The binder covered a mostly helical patch on a globin domain-containing protein from Methylococcaceae. On this surface, acidic side chains lie among a methionine, a pair of threonines and a loop proline.

Target sequence: MSDAQRLRDLVDKSYERCRMTGTFPDDFYSIFLPSSPKVTGKFASTNMIEQKKMLDHGIRHLILFYHEPNSITSAKMVELGESHARSGMNIEPELYDYFLEALLAAVKENDPQCSDELLGAWREVASHGISVMISMWDD

Starting design, a 68-residue minibinder: SVRTEELSPEETAAWKARRKAHSKKVYALLDQGRGDELREFVDSFEEDEKADVGMPYLEEFQRRAAAQ

The two are predicted to dock like this:
């Protein structure tokens, strides 16, 4: 098993544990929404039930995209990048720093088996797909 | 599940703490293959939580047991 495949597997299993608490999206948004006025503004009138589903969808696709994407996971990453680009929701590149830090904090709160190694794996796995989304922001 | 959008800040904190404590014990039992103890623990959950997280935890145990 490659080192990258091992990191993806670690993060996938960690996310499974995180989802099972039922508190992961609440913790994520409690950190993310107030992290910057730009973030607060982007989500001021959103439906939180739908936002929690979108969060799950985004995280799942960041994990699936990592290391060995196929035509399906690549197409879904492109969809995410397009929806978040300037012409879509206009998620400016700097906001992904706030997203990543809130993600790591929520993992720490929700994975009963969390470690510094696991948080490092999460950062590596998520940053890969985030870098693609940032590259797509300005067309 | 408890509808968190209608909970006070204090009730939300208690709900989060309870869910995280449940998770810690559940994953300890899952990793040790202690299915009977897991069922007893899930039986102690509040009724709404049994459906929301309790049953999924028991399904995870069954999935791991089937994979052995």
């Amino acid at each position: 098993m490659s080192d990258a495949q091992r990191l993806r597997d670690l993060v996938d299993k960690s996310y499974e544990r995180c989802r099972m608490t039922g508190t992961f999206p609440d913790d994520f948004y409690s950190i993310f929404l107030p992290s910057s006025p730009k973030v607060t503004g982007k989500f001021a009138s959103t439906n939180m039930i739908e936002q929690k589903k979108m969060l799950d969808h985004g995280i799942r696709h960041l994990i699936l995209f990592y290391h060995e994407p196929n035509s399906i996971t690549s197409a879904k990453m492109v969809e995410l990048g397009e929806s978040h680009a300037r012409s879509g929701m206009n998620i400016e590149p700097e906001l992904y720093d706030y997203f990543l830090e809130a993600l790591l904090a929520a993992v720490k709160e929700n994975d009963p088996q969390c470690s510094d190694e696991l948080l490092g794996a999460w950062r590596e796995v998520a940053s890969h797909g985030i870098s693609v989304m940032i590259s797509m922001w300005d067309d | 599940s408890v509808r968190t959008e209608e909970l006070s800040p204090e009730e939300t904190a208690a709900w989060k703490a309870r869910r995280k404590a449940h998770s810690k014990k559940v994953y300890a039992l899952l990793d040790q293959g202690r299915g009977d103890e897991l069922r007893e623990f899930v039986d102690s959950f509040e009724e709404d939580e049994k459906a929301d997280v309790g049953m999924p935890y028991l399904e995870e145990f069954q999935r791991r047991a089937a994979a052995q």

The binder's first helix ran across target Thr23, Asp26 and Asp27 and on to target Pro112 and Gln113, while its third helix met target Met20. All structures, and all judgments of whether a swap raised, lowered or preserved binding, were computed rather than measured. Each trial was compared with the baseline, meaning the best design up to that point.

The first trial, Lys20Ser, replaced a first-helix lysine that formed salt bridges with target Asp27 and Glu109. Recognition of the target was predicted to deteriorate sharply, and no reliable bound arrangement emerged. Serine is short and uncharged, so it probably could not engage either carboxylate.

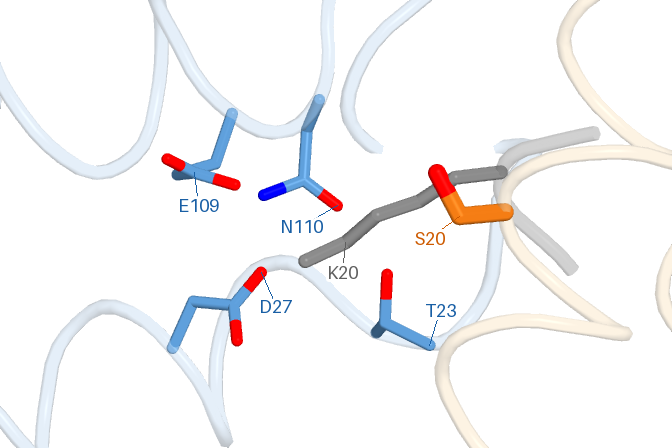
Lys20Ser laid onto the earlier pose, with the old side chain gray, the new one orange, and target Thr23, Asp27, Glu109 and Asn110 blue. In every panel, a dashed line is a polar contact in that particular model; the discussion ignores those that don't recur across predictions.

Lys16Tyr + Tyr57Leu altered both contacting helices. Binder Lys16 had rested against target Thr23 and paired with target Asp27, while binder Tyr57 had lain against target Met20 and hydrogen-bonded to its backbone. Computationally, this variant bound far less favorably than the baseline. It could not be placed with confidence, and either swap may have been responsible.

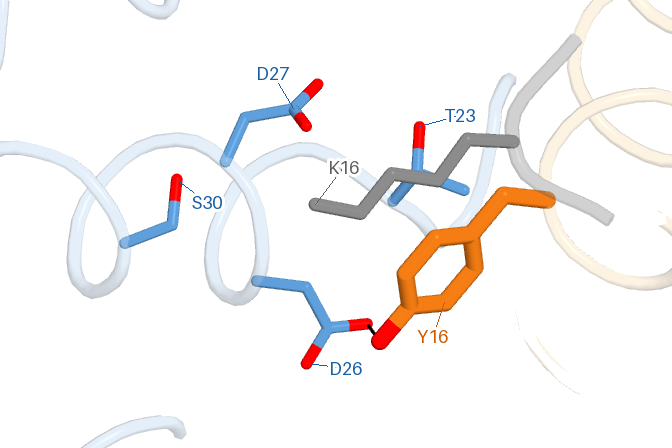
Lys16Tyr beside target Thr23, Asp26, Asp27 and Ser30.

Lys16Arg + Tyr57Leu changed the same two residues, this time keeping a positive charge at position 16. The pair greatly reduced predicted binding. The arginine retained the salt bridge to target Asp27, but the leucine only grazed target Met20, and binder Trp15 lost its packing against target Gly22. With the charge pair intact, suspicion fell on the missing tyrosine, although the trial did not isolate it.

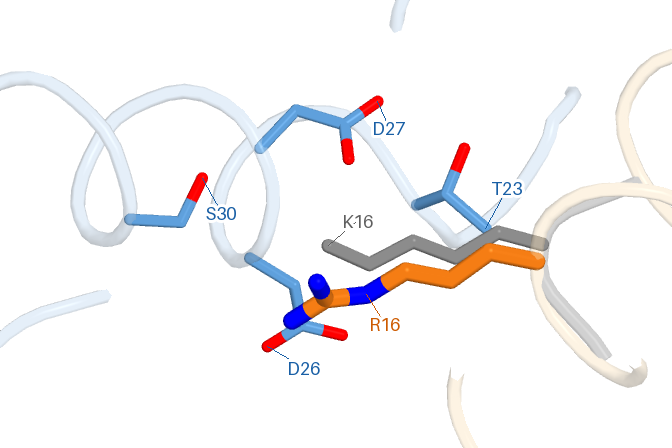
Lys16Arg with target Thr23, Asp26, Asp27 and Ser30.

Lys24Met replaced a first-helix lysine that leaned on target Pro112. The computed consequence for complex formation was a large loss, with no dependable pose. Methionine should also be able to pack against proline, so the original contact did not explain the result.

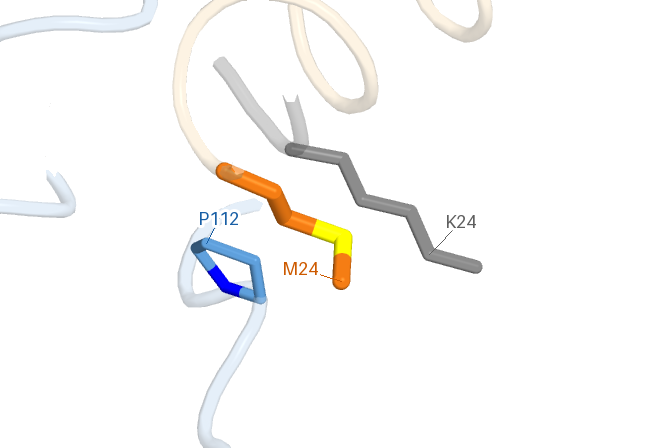
Lys24Met next to target Pro112.

Pro56Gly removed a third-helix ring that sat against target Met20. In terms of predicted binding, it was roughly neither a gain nor a loss, and the proline stayed. Glycine scarcely reached the methionine, which suggested that this contact was dispensable in the starting design.

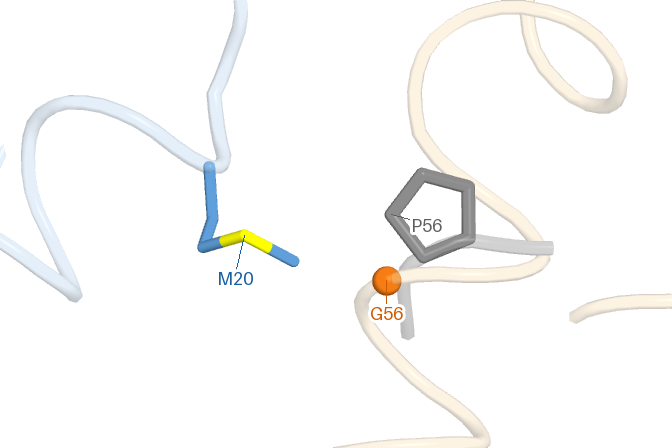
Pro56Gly next to target Met20.

Lys20Leu + Val53Ile exchanged the lysine bridging target Asp27 and Glu109, along with a third-helix valine that brushed target Met20 and Thr21. With both swaps made, modelled recognition deteriorated severely, and the binder's placement became uncertain. Burying acidic groups under leucine would be costly, though the larger isoleucine may also have contributed.

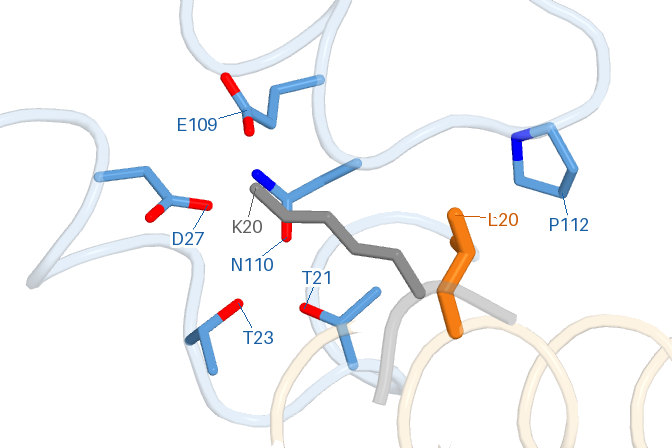
Lys20Leu among target Thr21, Thr23, Asp27, Glu109, Asn110 and Pro112.

Thr12Leu changed a first-helix residue that had no steady contact with the target. The binder carrying it was computed to bind more favorably and became the new baseline. The leucine made only glancing contact with target Asp26, too little to explain the gain. Leucine favors helices more than threonine does, so it may have steadied the helix that carried much of the interface.

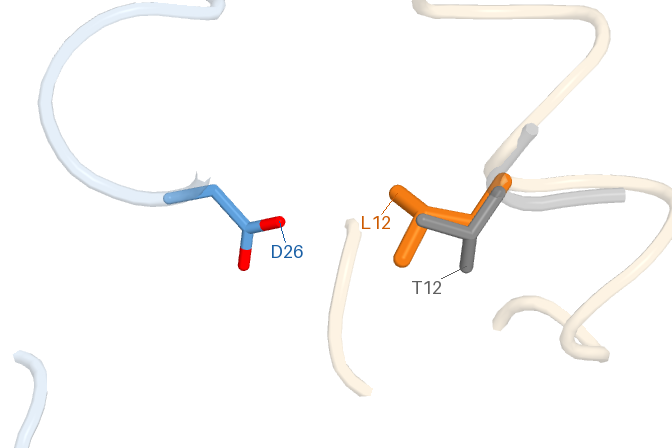
Thr12Leu near target Asp26.

Pro56Gly was then tried on the Leu12 baseline, again removing the ring beside target Met20. Here it reduced predicted binding and was dropped. Glycine once more hardly met the methionine, while binder Thr4 gained packing and a hydrogen bond with target Asp26. The value of the proline's packing or rigidity apparently depended on the rest of the design.

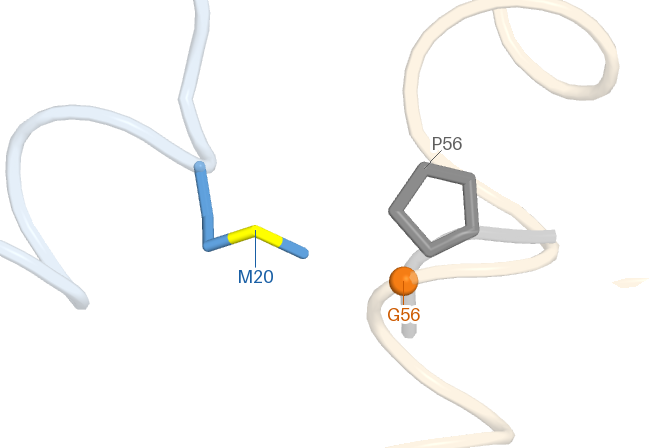
Pro56Gly shown with target Met20.

Phe41Leu + Glu60Gln combined a second-helix position without steady target contact and a third-helix glutamate lying close to the like charge of target Glu16. The predicted consequence was a gain, and both swaps joined Leu12 in the baseline. The glutamine lightly touched target Glu16 and Met20. Binder Arg63 gained a salt bridge to target Glu16, and binder Arg19 a hydrogen bond to the backbone of target Met20. Relief of charge repulsion plausibly let the third helix settle, but a contribution from Phe41Leu could not be excluded.

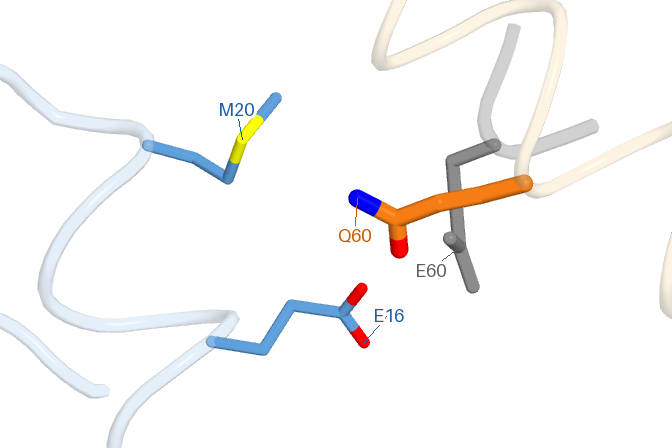
Glu60Gln with target Glu16 and Met20.

Lys20Glu + Lys24Met reversed the charge facing target Asp27 and Glu109 and replaced the lysine on target Pro112. In modelled binding, this was a long step backward, with no trustworthy pose. A glutamate between two acids would probably be repelled, but Lys24Met had already been damaging alone, so the blame could not be apportioned.

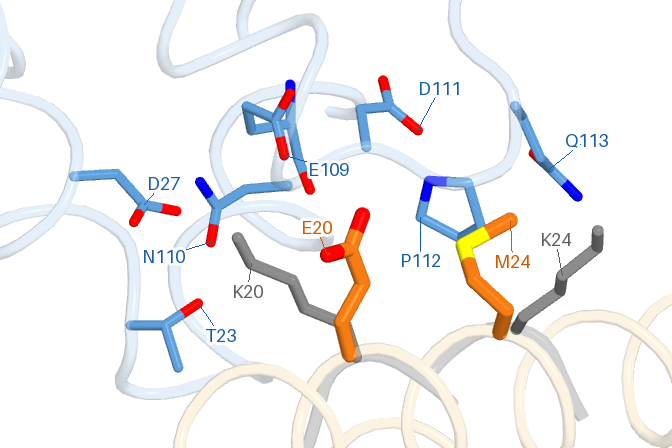
Lys20Glu + Lys24Met laid onto the earlier pose, near target residues including Asp27, Glu109 and Pro112.

Tyr27Phe + Tyr57Phe removed the hydroxyls from two binder tyrosines, the first lying against target Arg17 and Pro112, the second against target Met20. Recognition was predicted to deteriorate greatly. Binder Phe27 kept its partners and also reached target Met20, whereas binder Phe57 had no steady contact. Although new packing appeared elsewhere, binder Arg19 lost its hydrogen bond to target Met20 and binder Lys24 left target Pro112. One or both hydroxyls may have helped to position the helices.

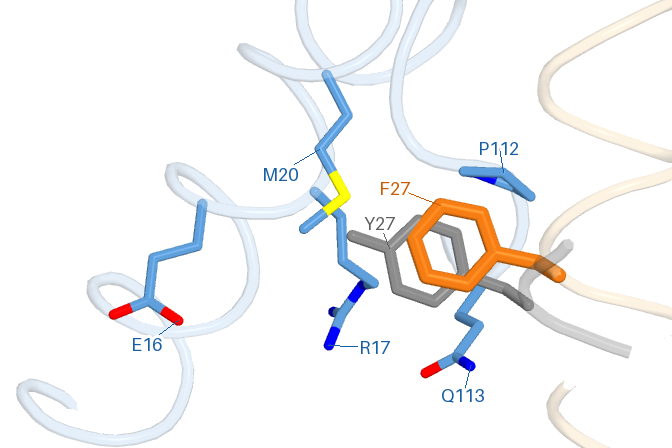
Tyr27Phe among target Glu16, Arg17, Met20, Pro112 and Gln113.

Trp15Phe + Tyr57Phe shrank the first-helix ring covering target Gly22 and Thr23 and again changed the tyrosine on target Met20. Computationally, the variant compared very unfavorably with the baseline, and its position was unresolved. A broad indole may suit the flat surface at a glycine, but Tyr57Phe was common to this loss and the previous one, so the tryptophan's own worth remained unclear.

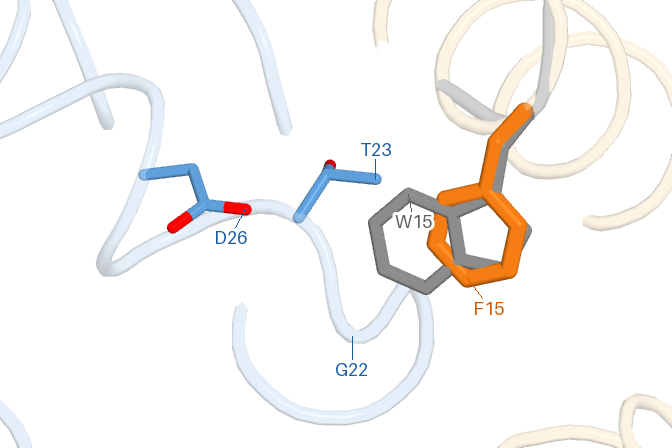
Trp15Phe laid onto the earlier pose, with target Gly22, Thr23 and Asp26.

Val53Leu lengthened a side chain that by now nestled against target Met20. This single swap cut predicted binding steeply and left no convincing complex. The space beside the methionine may have been too tight for anything larger than valine, a reading consistent with the earlier variant containing isoleucine.

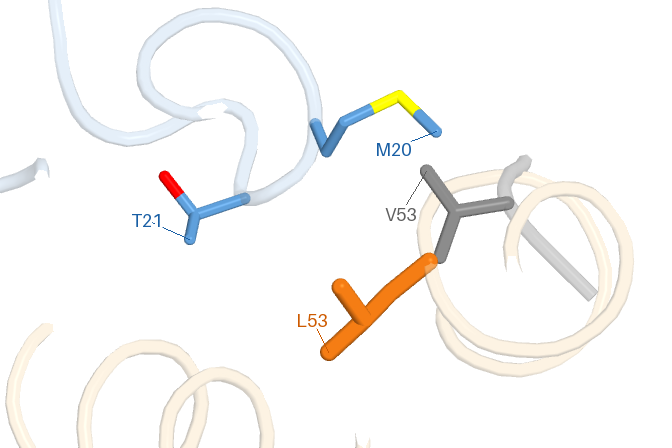
Val53Leu beside target Met20 and Thr21.

Lys20Arg kept the positive charge that paired with target Asp27 and Glu109. The computed result was a loss, though a milder one than in the other trials at this position. Arginine made both salt bridges, but binder Lys16 no longer lay against target Asp26. Charge seemed to be the main requirement, with the slimmer lysine fitting better than a broad guanidinium group.

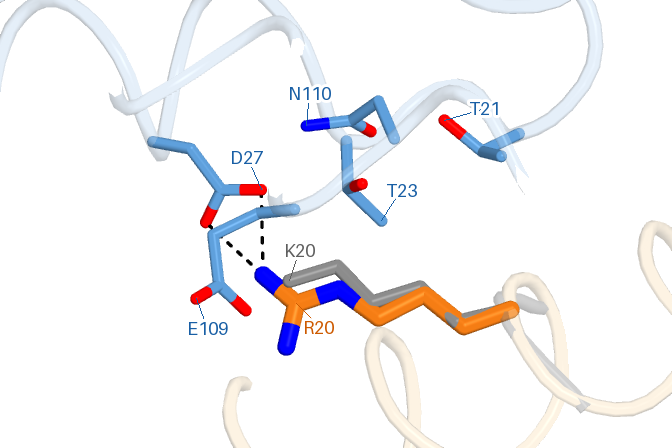
Lys20Arg among target Thr21, Thr23, Asp27, Glu109 and Asn110.

Arg63Phe replaced the third-helix arginine paired with target Glu16. For predicted binding, it was a major step backward. The phenylalanine found no lasting contact, and binder Arg19 lost its hydrogen bond to the backbone of target Met20. The salt bridge had probably anchored this end of the helix, which an uncharged ring could not do.

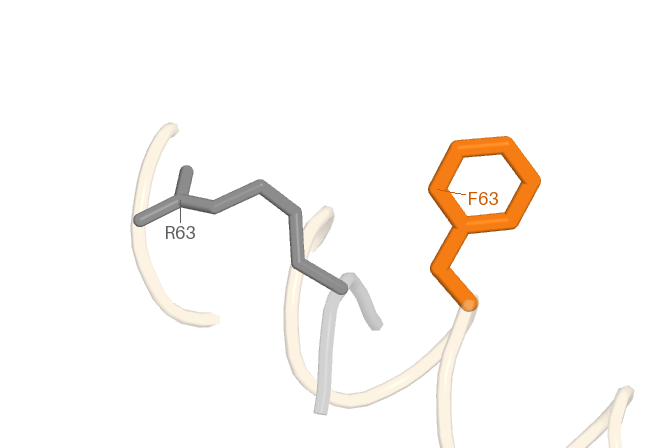
Arg63Phe, with the old binder laid onto the new pose and no target residue close enough to draw.

Tyr57Leu was next made alone, removing the aromatic ring from target Met20. Modelled recognition deteriorated sharply. The leucine made no steady contact, binder Arg19 again lost its bond to target Met20, and binder Glu59 came near the like charge of target Glu16. Binder Tyr27 picked up contact with the methionine, evidently without compensating. Leucine probably lacked the tyrosine's reach, which could also account for the two early losses that included this swap.

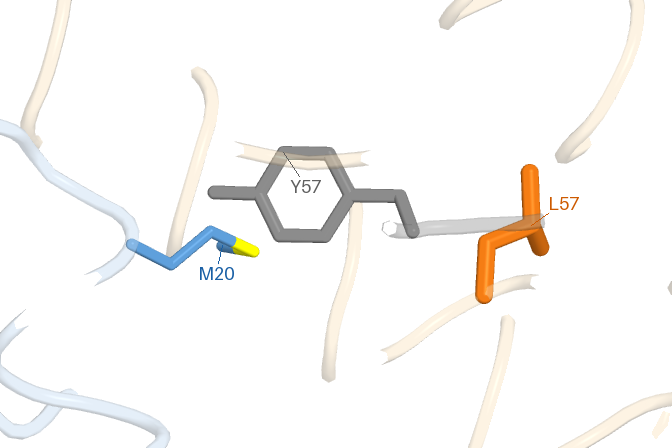
Tyr57Leu next to target Met20.

Tyr27Ile + Arg63Tyr replaced the ring on target Arg17 and Pro112 and the arginine paired with target Glu16. This binder was computed to bind less favorably than the baseline. The isoleucine kept the old contacts and added target Met20, and binder Ser23 settled against target Met20 and Thr21. The new tyrosine had no steady partner, and the bond from binder Arg19 to target Met20 was lost. The extra packing may have softened the loss of the salt bridge, since Arg63Phe had fared worse, but neither swap was tested alone.

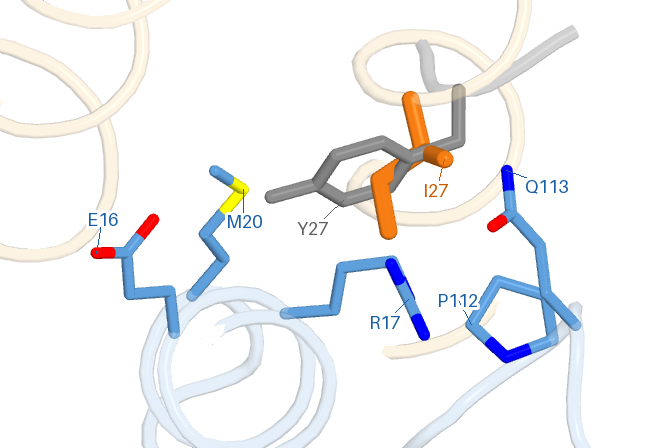
Tyr27Ile among target Glu16, Arg17, Met20, Pro112 and Gln113.

Asp31Tyr replaced a first-helix aspartate that hydrogen-bonded to target Gln113. It reduced predicted binding heavily, and no reliable pose was found. The bulky ring probably could not reproduce a short polar contact at this edge of the site.

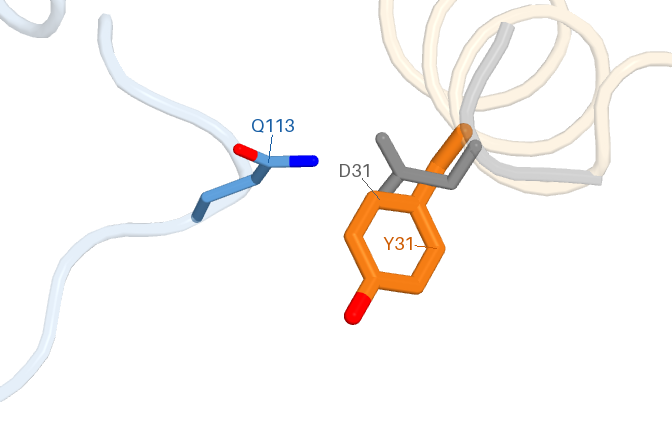
Asp31Tyr laid onto the earlier pose, beside target Gln113.

The best design overall carried Thr12Leu + Phe41Leu + Glu60Gln. It was predicted to bind far better than the starting design, and its interface was modelled with confidence.

Final sequence: SVRTEELSPEELAAWKARRKAHSKKVYALLDQGRGDELRELVDSFEEDEKADVGMPYLEQFQRRAAAQ

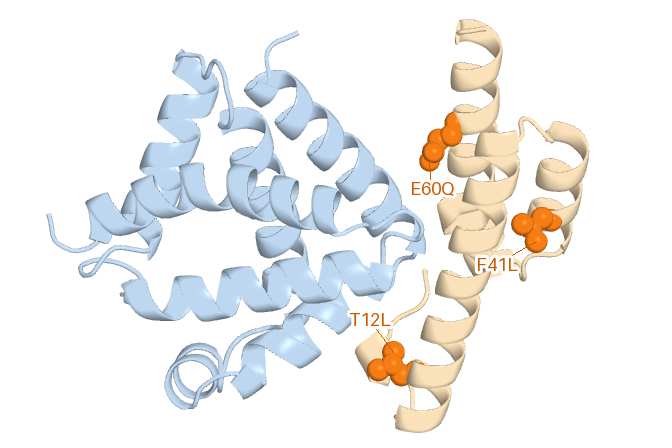
The whole final complex, with the target pale blue, the binder pale orange, and the side chains changed by Thr12Leu + Phe41Leu + Glu60Gln as orange spheres.

The predictions favored a binder that met this target's acids with positive charge: Lys20 between target Asp27 and Glu109, and Arg63 at target Glu16. Around target Met20 they favored a compact valine at binder position 53, tyrosine at 57 and, less consistently, proline at 56. At the target's Pro112 and Gln113 loop, they preferred binder Lys24 to methionine and binder Asp31 to tyrosine. Binder Trp15, Lys16 and Tyr27 also carried the interface but were never changed alone. Binder Arg19, which hydrogen-bonded to the backbone of target Met20 and Thr21, was never changed at all.

The predicted gains came from outside these established contacts, with a helix-favoring leucine at binder position 12 and a neutral glutamine at 60 accompanied by leucine at 41. What the predictions disfavored was giving up a salt bridge, placing an acid near the target's acids, or resizing binder residues 53 and 57 beside the methionine, even by a swap as modest as valine to leucine.